Designing a minibinder against Mutator mutT protein

Our target is Mutator mutT protein, with this sequence: MRKRGSAILLENNKVVLIKRNRDGQIYYVFPGGGIEKGETPDLAAKREAFEELGVNINVNECFGKVEYNGTQYFFLADIVEGEIGTGMGEEFTDTNRNRGTYEPMWVEIDKLSIIDIRPKEVAEKIQFLLS

The minibinder we start from is this: MIYLGENRFGFPLFELEFKGKKYKVGAKLVPDPKDPSYARLKLIIYREDNTIIHLGPIVVPLGDFSDLKRYPTEEEVLEKYIDEIKRIIEEEEQ

Folding the sequences together gives this model.
Amino acid sequence: MRKRGSAILLENNKVVLIKRNRDGQIYYVFPGGGIEKGETPDLAAKREAFEELGVNINVNECFGKVEYNGTQYFFLADIVEGEIGTGMGEEFTDTNRNRGTYEPMWVEIDKLSIIDIRPKEVAEKIQFLLS
Amino acid sequence: MIYLGENRFGFPLFELEFKGKKYKVGAKLVPDPKDPSYARLKLIIYREDNTIIHLGPIVVPLGDFSDLKRYPTEEEVLEKYIDEIKRIIEEEEQ
Repeated sequence: MRKRGSAILLENNKVVLIKRNRDGQIYYVFPGGGIEKGETPDLAAKREAFEELGVNINVNECFGKVEYNGTQYFFLADIVEGEIGTGMGEEFTDTNRNRGTYEPMWVEIDKLSIIDIRPKEVAEKIQFLLS
Repeated sequence: MIYLGENRFGFPLFELEFKGKKYKVGAKLVPDPKDPSYARLKLIIYREDNTIIHLGPIVVPLGDFSDLKRYPTEEEVLEKYIDEIKRIIEEEEQ
């Protein structure tokens, strides 16, 4: 089973998610990706945040480990450099049909209960923490 | 309990030693949104390495603290529920 490292980035009662559109399904995931050989899960989360979002993060806390399509590690972190672009056209076009589109964005915490966010249990814990 | 300050979310943190390990127990007492005779003790429990092992509330009947003749502190509620907190830790550490 491949393992993944993901980041939870919280500011101003919002969290960073990546909106995916795959085969007409809209869903949201946390920034993250596969852990590479010799890489710790927190370093994977940091690397993926830079690759997917263009930001440098500082990992603060291990939020937990979740079994969702393999083992996923989640880290609470802060953005220390860079900004999440919304007007930069971070949407991918539908021409990338095998992978879908990737659109990073800030999402209000109170919206997490009404969108298809994966894994849902992490979103529920974030809402609890901030409510 | 030994007070450790607050976490970044404003939870007062208290040290709990249990089965030879140290934990940080964050506890924030808030009114129940539906019934003012209850409170919710919001818990966040950390291992010593700062891994979060538990997030969840305990529902607290405020009548259990009526002998104080004032609102209880987070520490007072934690102490009353310490056995439940230890049980939670045991379940999470399995």

Every structure and every change in binding here comes from a computer prediction for that variant, not from a measurement.

We begin with L55Y/P57K, in the binder's fifth strand. L55 rests against the target's F63, K125, F128 and L129, and P57 against F128. The complex with this variant is predicted to be looser than with the starting design, which we keep. No reliable binding pose emerges. This largely nonpolar patch may dislike the larger tyrosine, the charged lysine, or both.

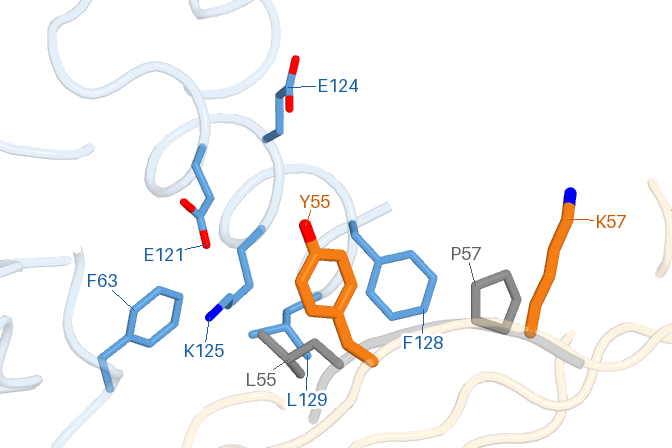
L55Y/P57K near the target's F63, K125, F128 and L129, with old side chains in gray, new ones in orange and target residues in blue. In every panel, a dashed line is a polar contact in that particular model; a bond that most other predictions lack is treated as absent in the text.

Next comes F9K/L43I. The binder's F9 reaches from a loop into four target leucines, L10, L76, L129 and L130, while its L43, in the fourth strand, only grazes the target's F128. Together these substitutions greatly weaken predicted binding, and the binder's placement becomes uncertain. Burying a charge among leucines is a plausible cause, though L43I could contribute.

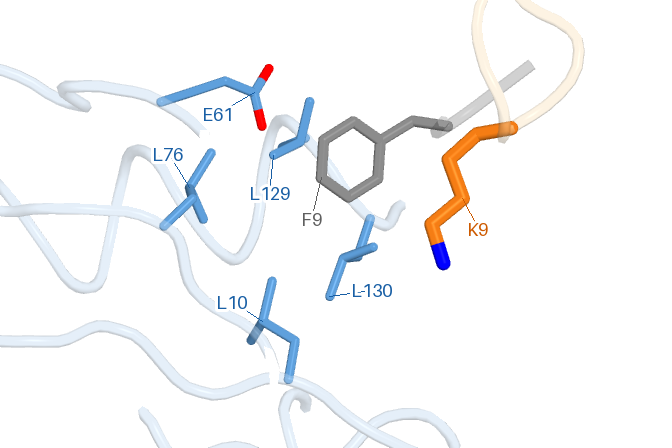
F9K, laid onto the earlier design's pose, among the target's L10, L76, L129 and L130.

Now take R8K. This loop arginine forms a salt bridge with the target's D78. If the binder undergoes R8K, its complex is expected to form about as readily. Lysine makes the same bridge, so either positive side chain seems to serve. The binder's T51 loses its contact with the target's C62, and we stay with the starting design.

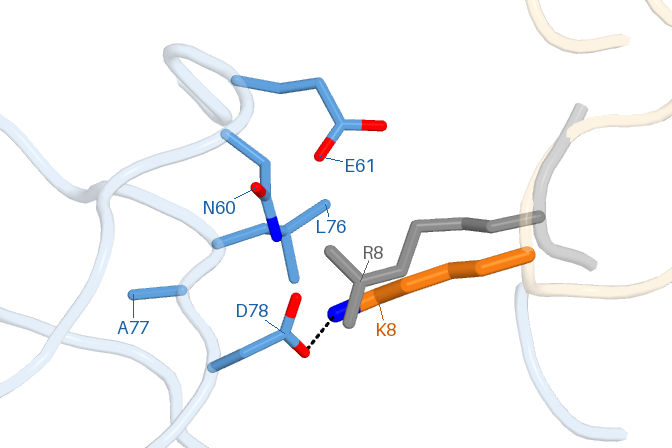
R8K beside the target's N60, E61 and D78.

In K42E/L43I, both substitutions fall in the fourth strand. K42 lies against the target's F128 and hydrogen bonds to the backbone of S131, while L43 just brushes F128. Within the binder, this change sharply decreases predicted affinity and leaves no dependable pose. Glutamate cannot donate a hydrogen bond as lysine does, which may matter, but we cannot separate the two substitutions.

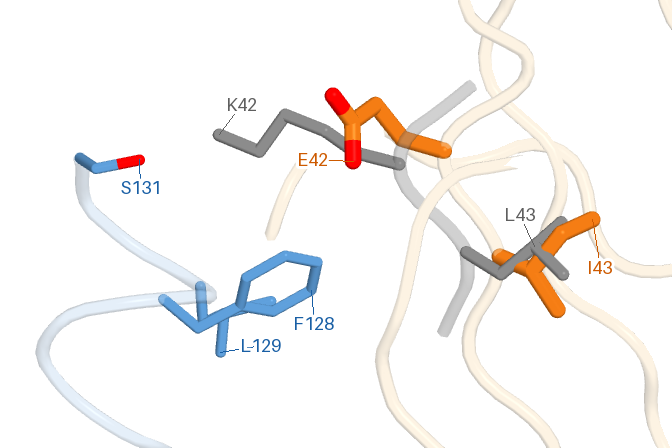
K42E/L43I near the target's F128, L129 and S131.

T51M changes a loop threonine that touches the target's C62. The modelled complex with the binder bearing T51M is tighter, and this becomes the best design so far. Methionine touches the same cysteine. A less polar side chain may suit the spot, but the contacts themselves do not explain the gain.

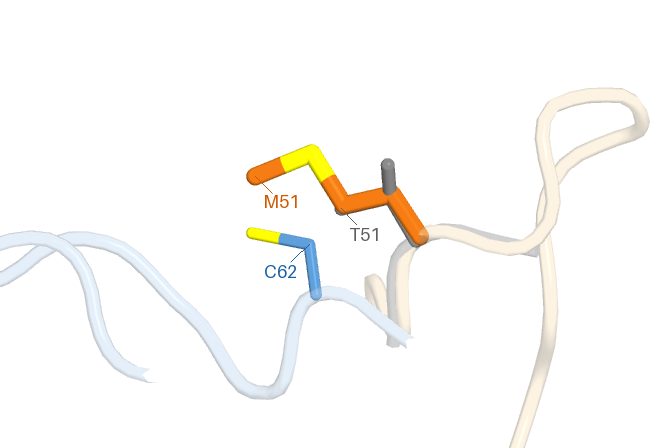
T51M next to the target's C62.

On that background we try Y46F. This fourth-strand tyrosine, which hydrogen bonds to the target's E61 in the starting design, now leans against it. Removing its hydroxyl weakens predicted binding, so tyrosine stays. Phenylalanine hardly reaches E61, which suggests that the polar tip helps the ring sit beside an acidic neighbor.

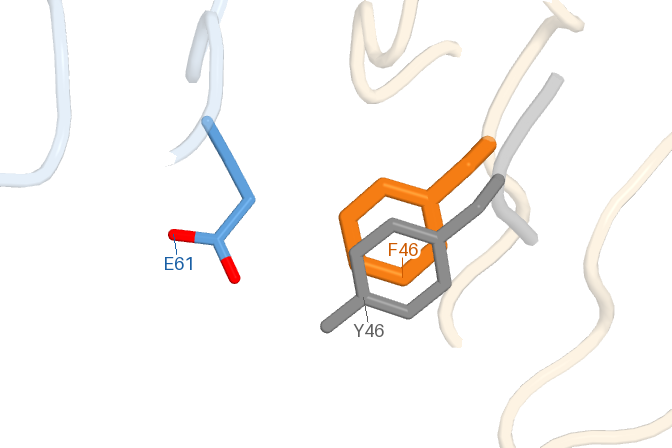
Y46F next to the target's E61.

F9M/N50R alters two loop residues: F9, among the target's four leucines, and N50, which skims the target's N60, E61 and C62. With these substitutions, the complex is predicted to form far less readily, and there is no trustworthy pose to inspect. Methionine is nonpolar but may fill the leucine patch less well than a flat ring; the new arginine could also be responsible.

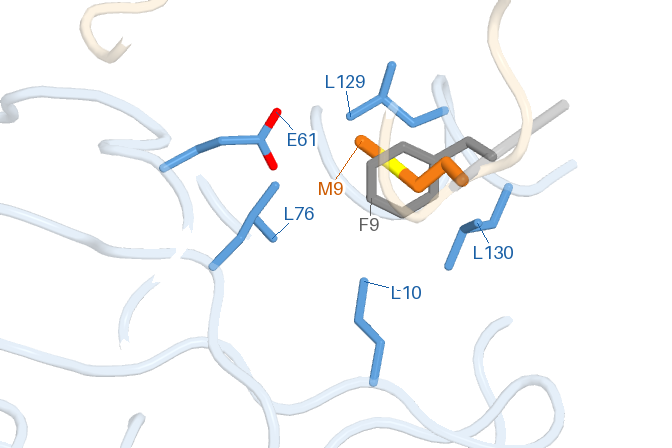
F9M among the target's L10, L76, L129 and L130.

Consider M51V/I52M, two loop neighbors. M51 contacts the target's C62, while I52 makes a backbone-to-backbone hydrogen bond with C62 and sits against F63. The change leaves computed affinity about where it is, and we do not carry it forward. Those contacts all survive, and hydrogen bonds appear from the binder's R8 to the target's N60 and from its K42 to the target's L129 backbone. A bond between backbones needs no particular side chain, which may explain the tolerance at position 52.

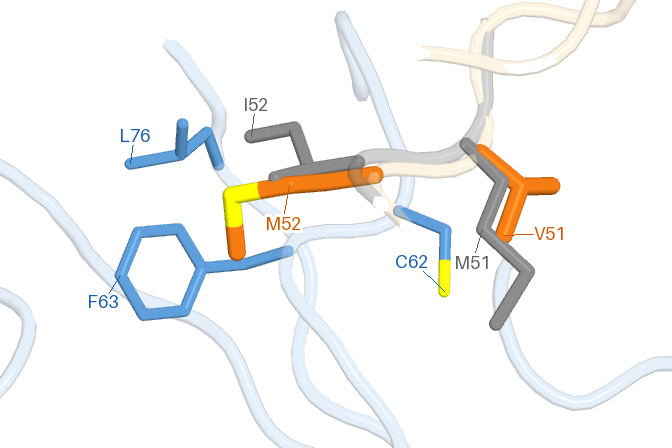
M51V/I52M near the target's C62, F63 and L76.

We turn to K42E/N50S. In the best design so far, K42 lies along the target's F128 and hydrogen bonds to the backbones of F128 and S131, with a further bond to S131. N50 lightly touches the target's N60, E61 and C62. The complex with this variant is predicted to be much looser, with no well-defined pose. Both variants containing K42E fare badly, which points toward the lysine's hydrogen bonds, although neither tests that substitution alone.

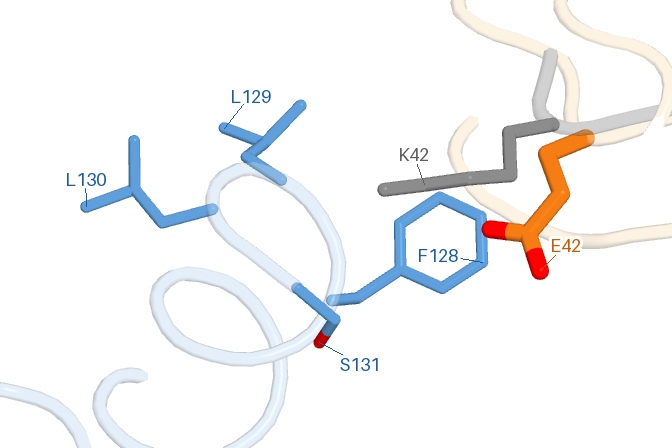
K42E near the target's F128, L129, L130 and S131.

F9R/G56Q replaces the ring in the leucine patch along with a fifth-strand glycine that scarcely meets the target's F128. This pair strongly weakens modelled binding, and the binder cannot be placed with any certainty. Arginine's charge probably suits the leucines poorly, and glutamine may crowd a place where there was no side chain.

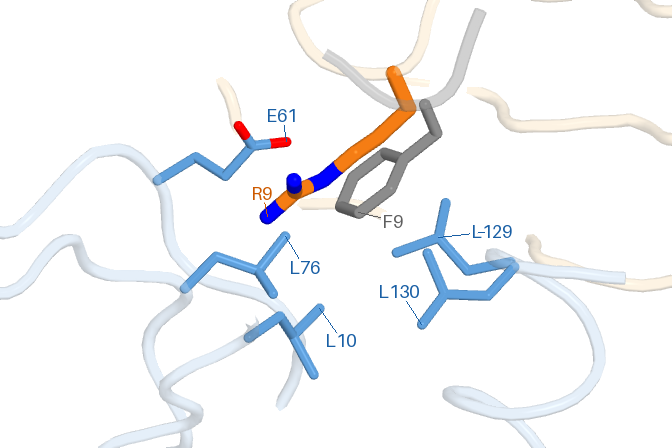
F9R among the target's L10, L76, L129 and L130.

Now we have R8K/F11Y. R8 pairs with the target's D78, and F11, in the second strand, rests on the target's L129. If the binder takes both substitutions, the complex is expected to form more readily, so they join T51M in the best design so far. K8 keeps the salt bridge. Y11 still rests on L129 and adds a hydrogen bond to its backbone, while the binder's N50 gains one to the backbone of the target's N60. Since R8K alone makes little difference in the starting design, the tyrosine hydroxyl is the likelier source of the gain.

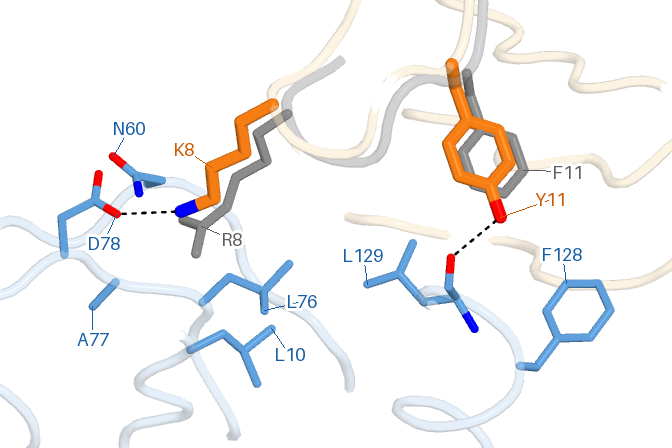
R8K/F11Y near the target's N60, D78, F128 and L129.

F9H changes only the phenylalanine that meets the target's L10, L76, L129 and L130. Within the binder, this change greatly decreases predicted affinity, and we keep F9. Histidine hydrogen bonds to the target's E61, as the binder's Y46 now does too, but of the leucines it holds only L129. The new polar contacts apparently cannot repay the lost nonpolar packing. A need for a large nonpolar ring would also fit the lysine, methionine and arginine variants.

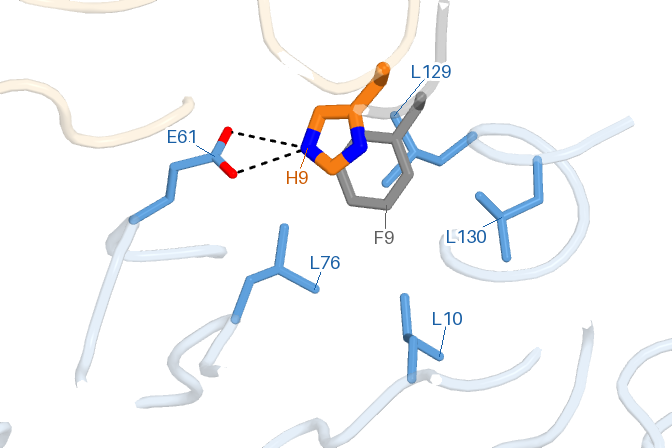
F9H with the target's E61, L10, L76, L129 and L130.

L68K sits in the binder's first helix, where the leucine has no lasting contact with the target. The predicted complex is about as tight as with the best design so far, which stays unchanged. Lysine makes no regular contact either, presumably because this position lies away from the interface.

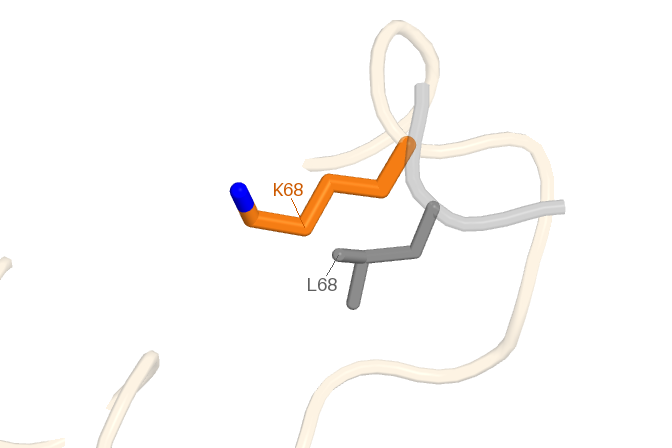
L68K, with no target residue close enough to be drawn.

Next is Y11F/L55F. Y11 touches the target's L129 and bonds to its backbone, and L55 at this stage contacts the target's F63 and F128. These two phenylalanines weaken predicted binding a great deal, so we adopt neither. F11 is left with only a glancing contact on L129, while F55 meets the target's F63, K125 and F128. The binder's K42 and N50 also lose hydrogen bonds, to the target's S131 and N60 respectively. The missing hydroxyl probably costs something, and the bulkier ring at 55 may shift the binder, but their shares are unknown.

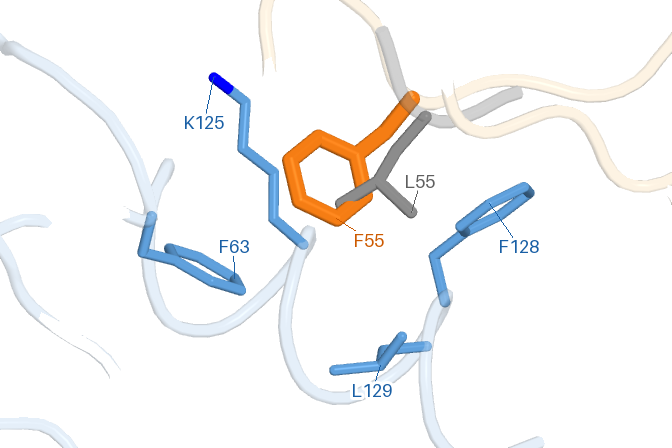
L55F against the target's F63, K125, F128 and L129.

M51A shortens the loop methionine that lies against the target's C62. With this substitution, the complex is predicted to form more readily, and the variant becomes the best design so far. Alanine hardly contacts C62. The binder's I52 gains a contact with the target's E61, while its N50 loses the hydrogen bond to the target's N60. Methionine beats threonine and alanine beats methionine, so size alone is no explanation. Perhaps the position prefers a nonpolar residue, and a small one lets the loop settle differently.

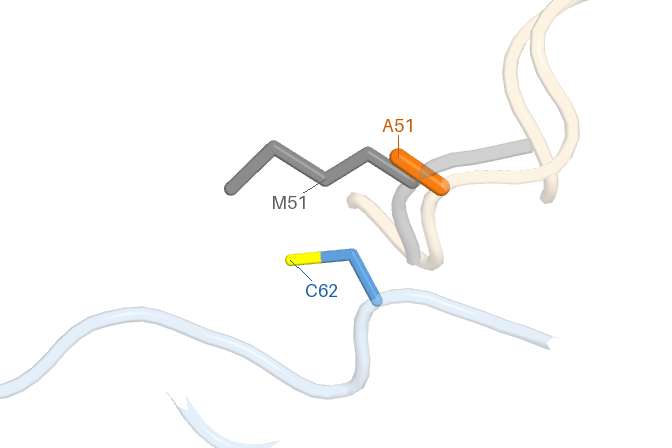
M51A next to the target's C62.

L78A trims a leucine in the binder's second helix that makes no consistent contact with the target. The change does not appreciably alter computed affinity, and we do not keep it. Alanine also stays clear of the target, which probably accounts for the indifference.

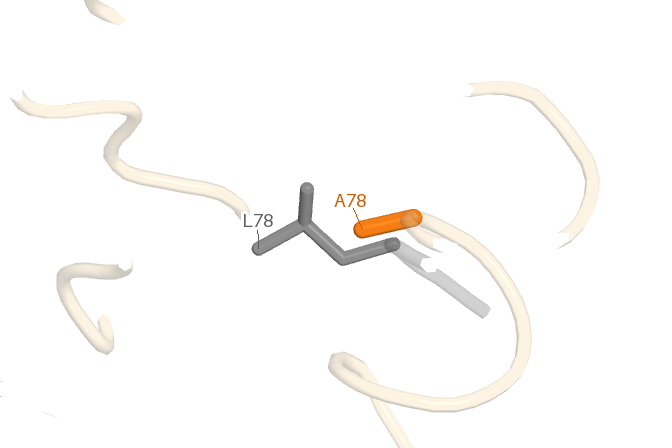
L78A, with no target residue near enough to be drawn.

The best design overall carries R8K/F11Y/T51A. Its interface is modelled with confidence, and its predicted binding is far better than that of the starting design.

Here is its sequence: MIYLGENKFGYPLFELEFKGKKYKVGAKLVPDPKDPSYARLKLIIYREDNAIIHLGPIVVPLGDFSDLKRYPTEEEVLEKYIDEIKRIIEEEEQ

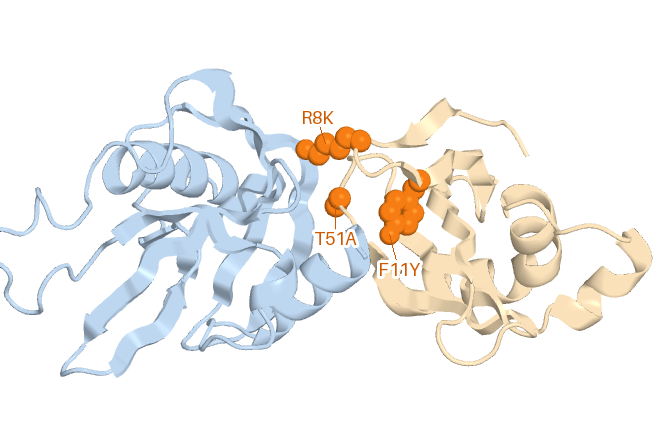
The whole final complex, with the target in pale blue, the binder in pale orange and the side chains that differ from the start as orange spheres.

So what does this target want from a binder? The predictions favor a nonpolar center: phenylalanine at binder position 9 against the target's L10, L76, L129 and L130, leucine at 55 against its F63, F128 and L129, and proline at 57 on its F128.

Around that center, they favor well-placed polar groups. Tyrosine at binder position 11 bonds to the target's L129 backbone, lysine at 42 to its F128 backbone and S131, and lysine or arginine at 8 pairs with its D78. Position 46 prefers tyrosine beside the target's E61. Position 52 holds the target's C62 through the backbone while offering a nonpolar side chain to F63, and at 51 alanine does best of those tried.

The predictions argue most clearly against replacing the binder's F9, even in exchange for a hydrogen bond, and also against removing the hydroxyl of its Y46. On the less certain evidence of paired substitutions, they disfavor glutamate at 42, aromatic rings at 55, lysine at 57 and losing the hydroxyl at 11.